# Mutating a minibinder against adenylyl cyclase CyaB

The target is adenylyl cyclase CyaB from Staphylothermus.

Target sequence: MNEYVEVEGKYRVICDDINKISYFLKEKDFREEYRVVEKDIYYNHPCRDFSRTDEALRIRIRKYIGQGIRKTVLTYKGSRKVLGEGVKAREEIEVELNNWRKMNNILLCLGFQRVISFVKERIIYRKRDVEVTLDHVYGLGRFIEVETRNRSIIENIYSSLSECLEPVNKTYLELCLETQKCRDDFDDS

Starting binder: GVRVSVRRFGRNELLFRVILDDDEDDAGDIYIYVNNDGIDASKMTDEELDALAAKYARLAIALRAAR

Co-folded model of the target and the binder:
């Protein structure tokens, strides 16, 4: 097999001590790699209701804090196709944009409509092949994601911080739509 | 290359992200969502997880080829 497997866990932060997680990561020799602010804008097709077809179209605007660098990506997510035995599959197609405002205008001219947008701050920590992402999704709360090839690391992090972490099985889009609490007060300049 | 990422969404739910990014003509990723009562992620061995990842990597390749 020419591929390798990474394992990830996603958790909502449920404790009030915002420094507990960062202190834990620093004590375990994780290094902050970079910070970003991301704005996600989701669109619906005028004649093919994506909420019914289970499709998604998104522009993501990522600004790297302190670097003056912006990366923008258009993402299409296809319908989840049922394959039997509790299995579904969907495609994701991405392309980097050099001018997201023109792409937004193209979509609007074609009759697409903005559905929802929201902003998050994201801090990336790294130690060897272990990546920990600390998110603040504006209006929704704080989350962490752990990705590694070393499965015991996920269990160690979770057990060490278990009073602060609750597993999550929903995307930010799903949570934003359910709660209606997500905010999009992002400076586009 | 083929890279597989596995995410746990609870006891009975797994998400396999299969990245088919071998060259400049990469047409995207395939996500495979698994939710069935026969999966208990808390009891799954590393060998069982690797076997599922391999299975779903092959499925993703087949789905792309049929496009």
């Amino acid at each position: 097999m020419n591929e390798y497997v990474e394992v990830e866990g996603k958790y909502r932060v449920i404790c009030d001590d915002i420094n507990k997680i960062s202190y834990f990561l620093k004590e375990k020799d994780f290094r902050e790699e970079y910070r970003v602010v991301e704005k996600d804008i989701y669109y619906n097709h005028p004649c093919r209701d994506f909420s019914r077809t289970d499709e998604a179209l998104r522009i993501r605007i990522r600004k790297y804090i302190g670097q003056g660098i912006r990366k923008t990506v258009l993402t299409y997510k296809g319908s989840r196709k049922v394959l039997g035995e509790g299995v579904k599959a969907r495609e994701e197609i991405e392309v980097e944009l050099n001018n997201w405002r023109k792409m937004n205008n193209i979509l609007l001219c074609l009759g697409f409509q903005r559905v929802i947008s929201f902003v998050k701050e994201r801090i990336i920590y790294r130690k060897r092949d272990v990546e920990v992402t600390l998110d603040h999704v504006y209006g929704l709360g704080r989350f962490i994601e752990v990705e590694t090839r070393n499965r015991s690391i996920i269990e160690n992090i979770y057990s060490s911080l278990s009073e602060c972490l609750e597993p999550v099985n929903k995307t930010y889009l799903e949570l934003c739509l359910e709660t209606q609490k997500c905010r999009d007060d992002f400076d586009d300049s | 290359g083929v890279r597989v990422s596995v995410r746990r969404f609870g006891r009975n739910e797994l998400l396999f992200r299969v990245i088919l990014d071998d060259d400049e003509d990469d047409a995207g990723d395939i996500y495979i969502y698994v939710n069935n009562d026969g999966i208990d992620a808390s009891k799954m061995t590393d060998e069982e997880l690797d076997a599922l990842a391999a299975k779903y990597a092959r499925l993703a390749i087949a789905l792309r080829a049929a496009r």

Every structure and binding outcome here is a prediction, with no affinity experiment behind it.

## Trial 1: Ile32Gln + Leu59Val

Problem: What does Ile32Gln + Leu59Val do in the binder's third strand and helix?

Solution: The pair is predicted to diminish binding and is dropped. Originally, Ile32 grazes target Val87 to Ala89 and Leu59 rests against target Leu83. The variant cannot be placed reliably, so lost hydrophobic packing is only a possible cause.

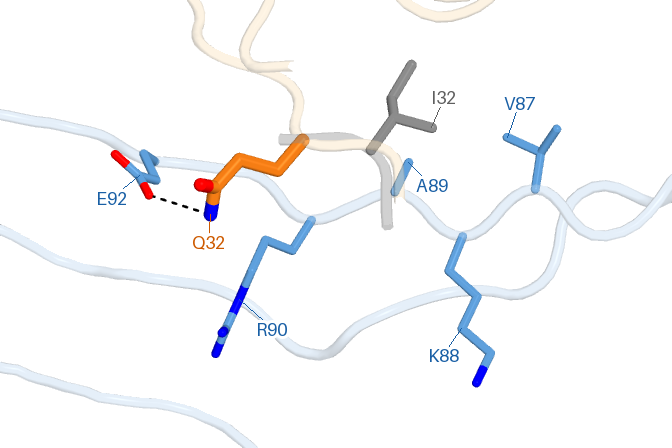
Ile32Gln near target Val87 to Arg90, with the old side chain gray, the new one orange and target residues blue. These views use one predicted model apiece and draw its polar contacts as dashes; only those that persist from model to model count as bonds in the text.

## Trial 2: Ile30Val + Tyr56Lys

Problem: How does Ile30Val + Tyr56Lys, again in the third strand and helix, fare?

Solution: It underperforms in silico, so the starting design stays. Ile30 only brushes target Arg90 and Glu91, while Tyr56 covers target Val87. Lysine may suit that nonpolar surface poorly, but the variant's position is uncertain.

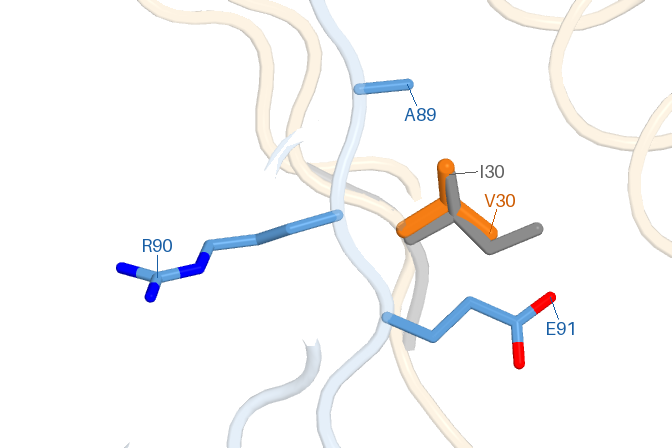
Ile30Val beside target Ala89, Arg90 and Glu91.

## Trial 3: Val6Tyr + Tyr56Val

Problem: What follows from Val6Tyr + Tyr56Val, in the first strand and helix?

Solution: The modelled interaction gets weaker, and neither mutation is kept. Val6 pairs its backbone with target Glu6 and Glu8, and Tyr56 lies against target Val87. No dependable pose emerges, though losing Tyr56 is a suspect shared with trial 2.

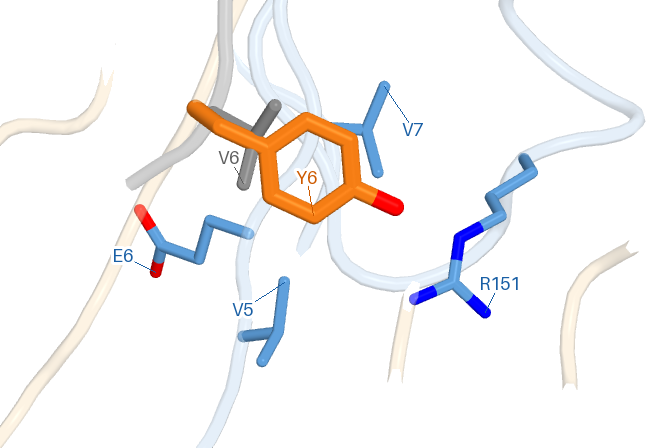
Val6Tyr, overlaid on the earlier pose, near target Val5, Glu6, Val7 and Arg151.

## Trial 4: Ile32Met + Tyr33Phe

Problem: How do the third-strand neighbors respond to Ile32Met + Tyr33Phe?

Solution: The change is computed to be unfavorable and is discarded. Ile32 makes little contact, but Tyr33 lies against target Arg80, Lys88 and Arg90 and pairs with the Lys88 backbone. Its hydroxyl may suit these polar surroundings, although the variant's pose is too uncertain to tell.

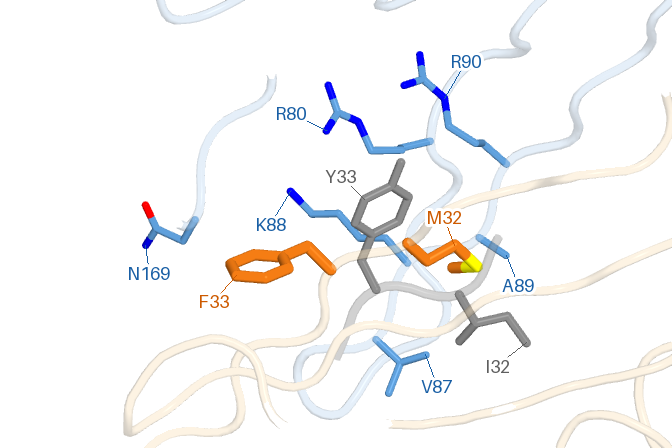
Ile32Met + Tyr33Phe, overlaid on the earlier pose, near target Arg80 and Val87 to Arg90.

## Trial 5: Val6Tyr + Gly28Tyr

Problem: What happens when Val6Tyr + Gly28Tyr puts rings on the first and third strands?

Solution: This is predicted to boost binding and becomes the best design so far. Tyr6 keeps its backbone bonds and adds packing against target Val5 and Val7. Where Gly28 made scant contact, Tyr28 covers target Glu91 and Ile93 and hydrogen-bonds to Glu91. Binder Ala27 also pairs with target Glu94. Either ring could help by burying more surface.

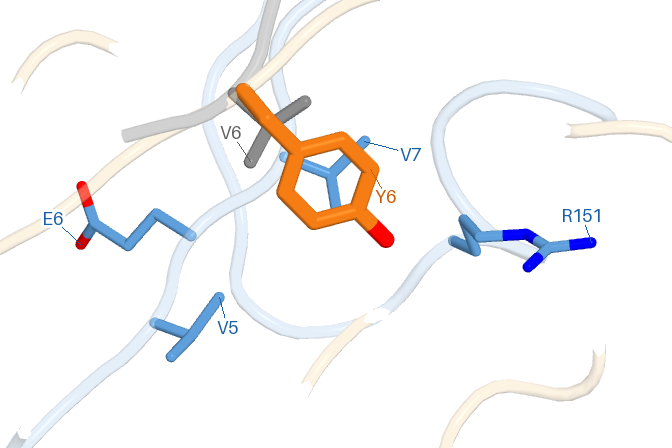
Val6Tyr beside target Val5, Glu6, Val7 and Arg151.

## Trial 6: Asp29Ser + Asp50Glu

Problem: How does Asp29Ser + Asp50Glu, in the third strand and helix, compare?

Solution: It outperforms the best design so far in silico, and both mutations carry forward. Ser29 keeps the backbone pairing with target Glu92 without aspartate's like charge, and binder Arg17 gains a salt bridge to Glu92. Relieved repulsion is a plausible cause, since Glu50, like Asp50, merely grazes target Val5.

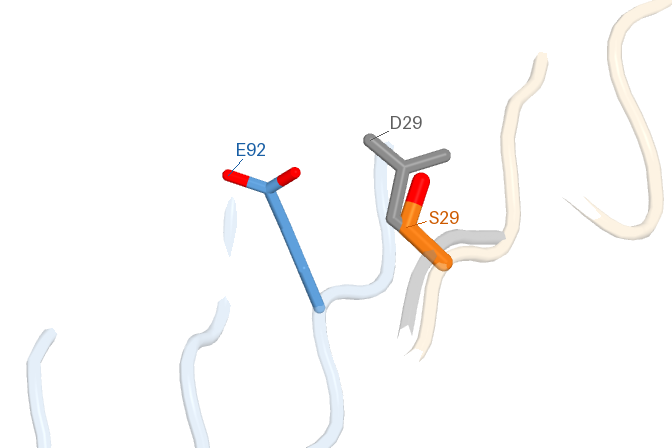
Asp29Ser beside target Glu92.

## Trial 7: Tyr31Pro + Leu49Ile

Problem: What comes of Tyr31Pro + Leu49Ile in the third strand and helix?

Solution: The modelled interaction gets much weaker, and the pair is dropped. Tyr31 pairs with the backbone of target Arg90 and hydrogen-bonds to target Glu92, while Leu49 leans on target Arg151. The variant has no reliable pose, but proline lacks an amide hydrogen and probably disrupts strand pairing.

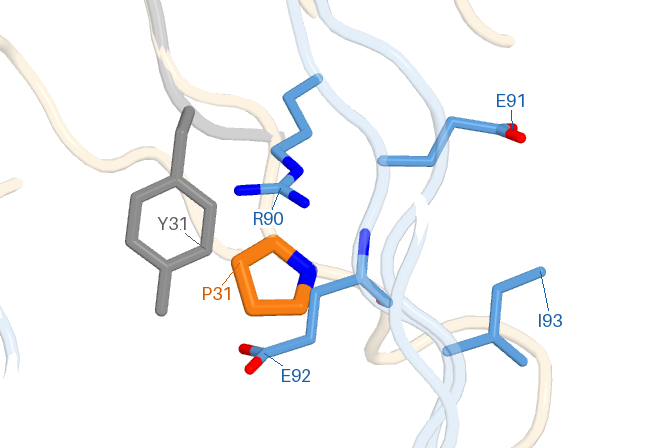
Tyr31Pro, overlaid on the earlier pose, near target Arg90 to Ile93.

## Trial 8: Phe9Leu

Problem: What does Phe9Leu alone do in the first strand?

Solution: It is computed to be favorable and joins the best design so far. Both residues sit against target Asn169 and hydrogen-bond to it through their backbone, so the contacts do not explain the gain.

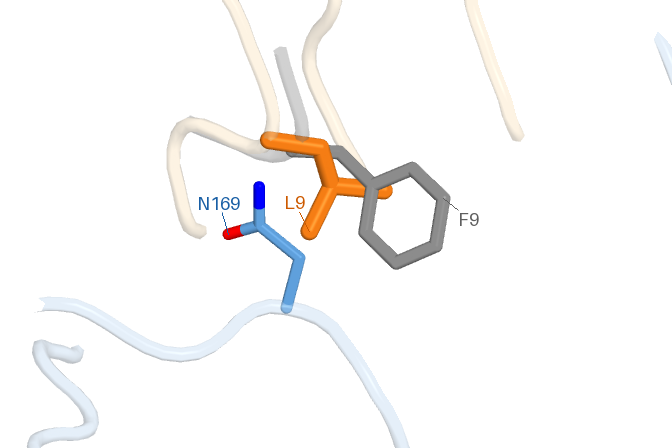
Phe9Leu beside target Asn169.

## Trial 9: Val2Arg + Arg3Lys

Problem: How does Val2Arg + Arg3Lys affect the start of the first strand?

Solution: The modelled interaction gets stronger, and both mutations are kept. Val2 hardly met the target, whereas Arg2 pairs with the backbone of target Asn2 and Tyr4. Arg3 had no stable contact in the preceding design; Lys3 rests on target Tyr4 and forms salt bridges with target Glu6 and Glu147. Longer strand pairing and complementary charge may both contribute.

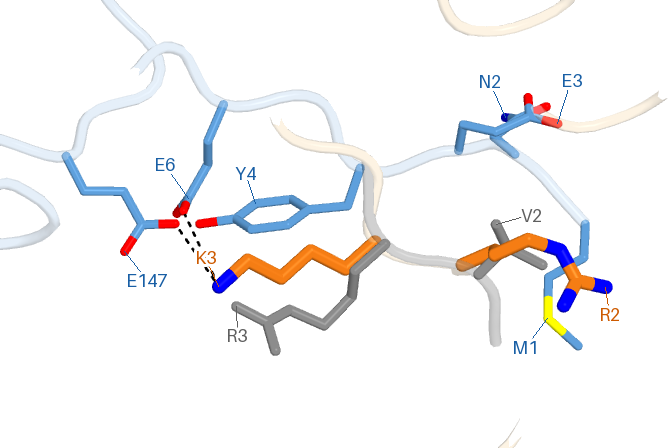
Val2Arg + Arg3Lys near target Asn2, Tyr4, Glu6 and Glu147.

## Trial 10: Tyr6Lys + Ser29Asn

Problem: What is the effect of Tyr6Lys + Ser29Asn in the first and third strands?

Solution: It is predicted to diminish binding sharply and is discarded. Lys6 retains the backbone pairing but loses packing on target Val5 and Glu6, and brings positive charge near target Arg151, a likely repulsion. Asn29 adds a hydrogen bond to target Glu92, while binder Arg17 switches from Glu92 to target Glu147.

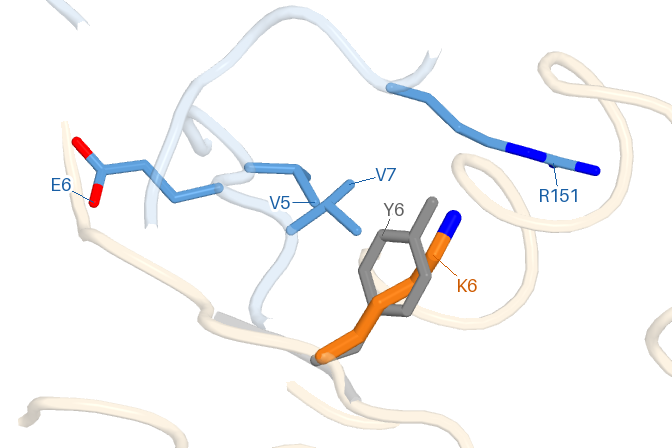
Tyr6Lys beside target Val5, Glu6, Val7 and Arg151.

## Trial 11: Gly1Ser + Ala54Tyr

Problem: How does Gly1Ser + Ala54Tyr, at the amino terminus and in the helix, fare?

Solution: The pair underperforms in silico and is left behind. Ser1, like Gly1, skims target Asn2, while Tyr54 loses alanine's faint contact with target Glu3. Binder Arg2 no longer pairs with target Asn2 and Tyr4, perhaps because the bulky ring displaces the strand's end.

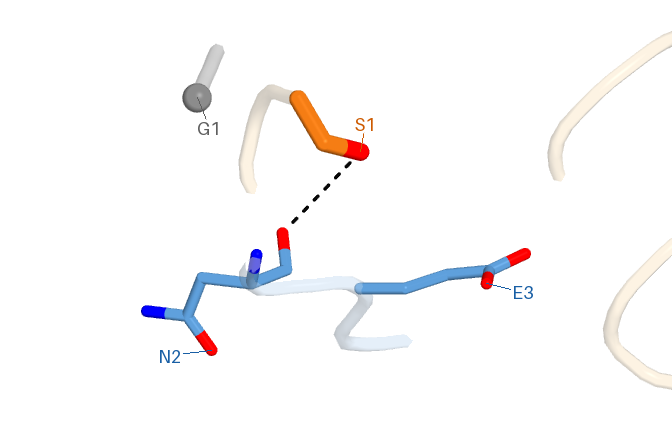
Gly1Ser near target Asn2 and Glu3, with the old binder overlaid on the new pose.

## Trial 12: Asn36Lys + Leu59Ile

Problem: What does Asn36Lys + Leu59Ile change in a loop and the helix?

Solution: Predicted binding is about the same, and neither mutation is adopted. Lys36 trades a hydrogen bond to the backbone of target Glu85 for packing on target Gly86, possibly an even exchange. Position 59 only brushes target Leu83 with either side chain.

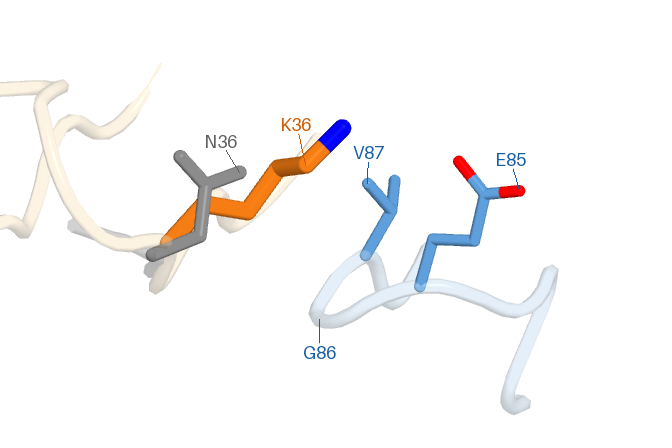
Asn36Lys beside target Glu85, Gly86 and Val87.

## Trial 13: Leu9Gln + Asp46Ser

Problem: What follows from Leu9Gln + Asp46Ser in the first strand and helix?

Solution: The pair is computed to be roughly neutral and is not kept. Gln9 preserves leucine's contacts and adds a hydrogen bond to the backbone of target Asn169. Ser46 gives up the salt bridge to target Arg151, while binder Arg7 gains one with target Glu8. These changes may cancel.

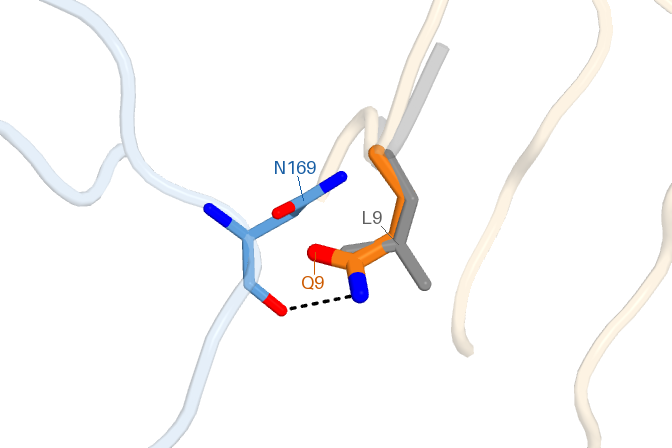
Leu9Gln beside target Asn169.

## Trial 14: Asn35Pro + Ala54Val

Problem: How does Asn35Pro + Ala54Val, in the third strand and helix, compare?

Solution: It underperforms by a wide margin in silico and is dropped. Pro35 lies against target Gly86 and Val87 but loses asparagine's backbone bond to Gly86. Val54 loses the slight contact with target Glu3, and binder Arg2 and Lys3 lose their backbone pairing and their salt bridge to target Glu6, respectively. Both binder strands appear to loosen.

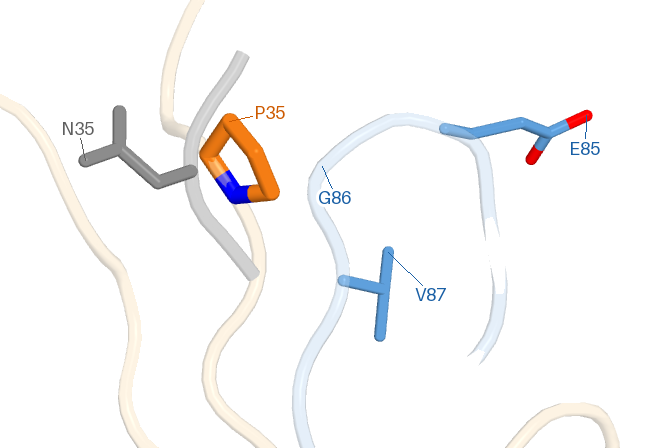
Asn35Pro beside target Glu85, Gly86 and Val87.

## Trial 15: Lys3Arg + Tyr6Val

Problem: What happens when Lys3Arg + Tyr6Val restores the starting residues in the first strand?

Solution: The reversal is computed to be unfavorable, so Lys3 and Tyr6 stay. Arg3 matches lysine's contacts here. Val6 keeps its backbone bonds but loses the packing across target Val5 to Val7, making the missing ring the likelier cause.

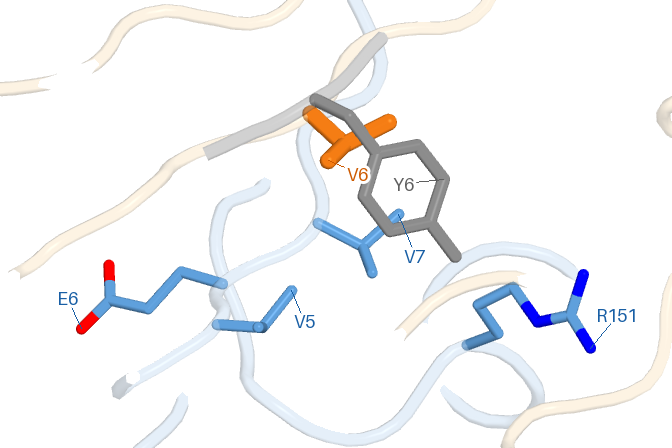
Tyr6Val beside target Val5, Glu6, Val7 and Arg151.

## Trial 16: Tyr28Gly + Val34Glu

Problem: What does Tyr28Gly + Val34Glu do to the third strand?

Solution: Binding is predicted to diminish, and the pair is discarded. Gly28 gives up tyrosine's hold on target Glu91 and Ile93, and binder Ala27 stops pairing with target Glu94. Glu34 sits closer against target Val87 than valine did, apparently without compensating.

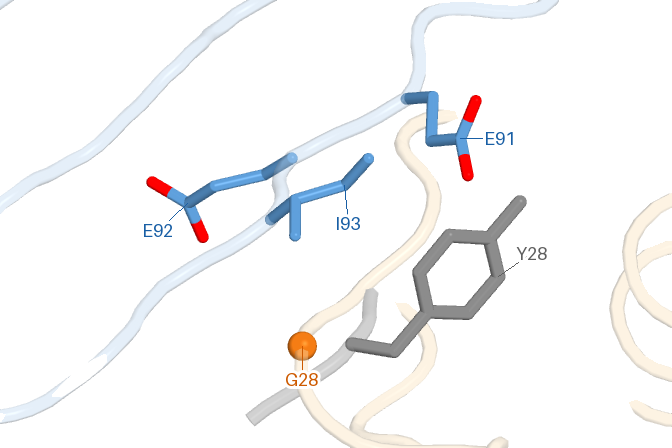
Tyr28Gly beside target Glu91, Glu92 and Ile93.

## Trial 17: Asp26Asn + Ile32Leu

Problem: How does Asp26Asn + Ile32Leu fare in the third strand?

Solution: The modelled interaction is essentially unchanged, so the best design so far stands. Asn26 loosens aspartate's contact with target Val95, while Leu32 packs against target Ala89, which isoleucine only grazed. The shifts may offset each other.

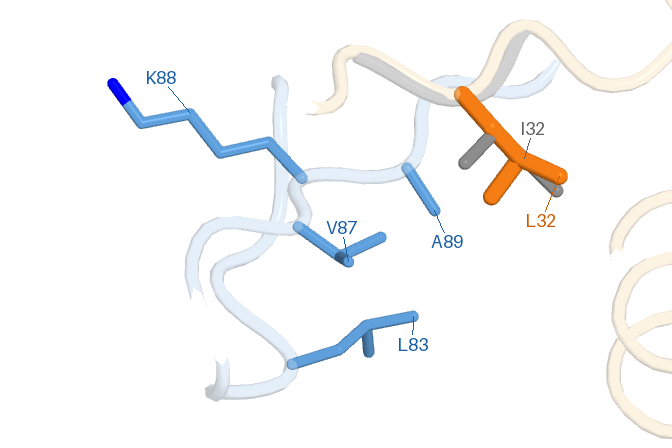
Ile32Leu near target Leu83, Val87, Lys88 and Ala89.

## The overall best design

The trial 9 design is best, carrying Val2Arg + Arg3Lys + Val6Tyr + Phe9Leu + Gly28Tyr + Asp29Ser + Asp50Glu. It far outperforms the start in silico, and its interface is predicted with confidence.

Final binder: GRKVSYRRLGRNELLFRVILDDDEDDAYSIYIYVNNDGIDASKMTDEELEALAAKYARLAIALRAAR

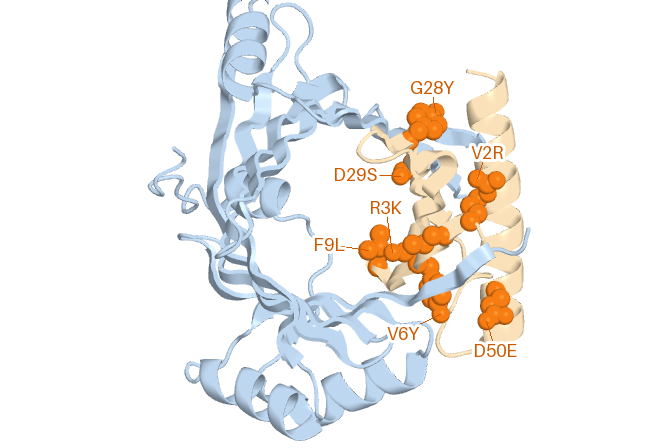
The final complex, with the target pale blue, the binder pale orange and the mutated side chains as orange spheres.

## What this target wants from a binder

The predictions favor backbone pairing along two target stretches: binder positions 2, 4 and 6 with Asn2 to Glu8, and positions 27, 29, 31, 33 and 35 with Glu94 back to Gly86. Favored side chains are tyrosine at binder position 6 over target Val5 and Val7, tyrosine at 28 over target Glu91 and Ile93, and leucine rather than phenylalanine at 9. They also favor Arg2 with a positive residue at 3 facing target Glu6 and Glu147, and a small neutral residue at 29 beside target Glu92. Binder Tyr31, Tyr33 and Tyr56 appear worth retaining.

The predictions disfavor proline at binder positions 31 and 35, positive charge at 6 near target Arg151, and residues larger than alanine at 54. Apart from Phe9Leu, every mutation was tried with a partner, so these preferences are inferences.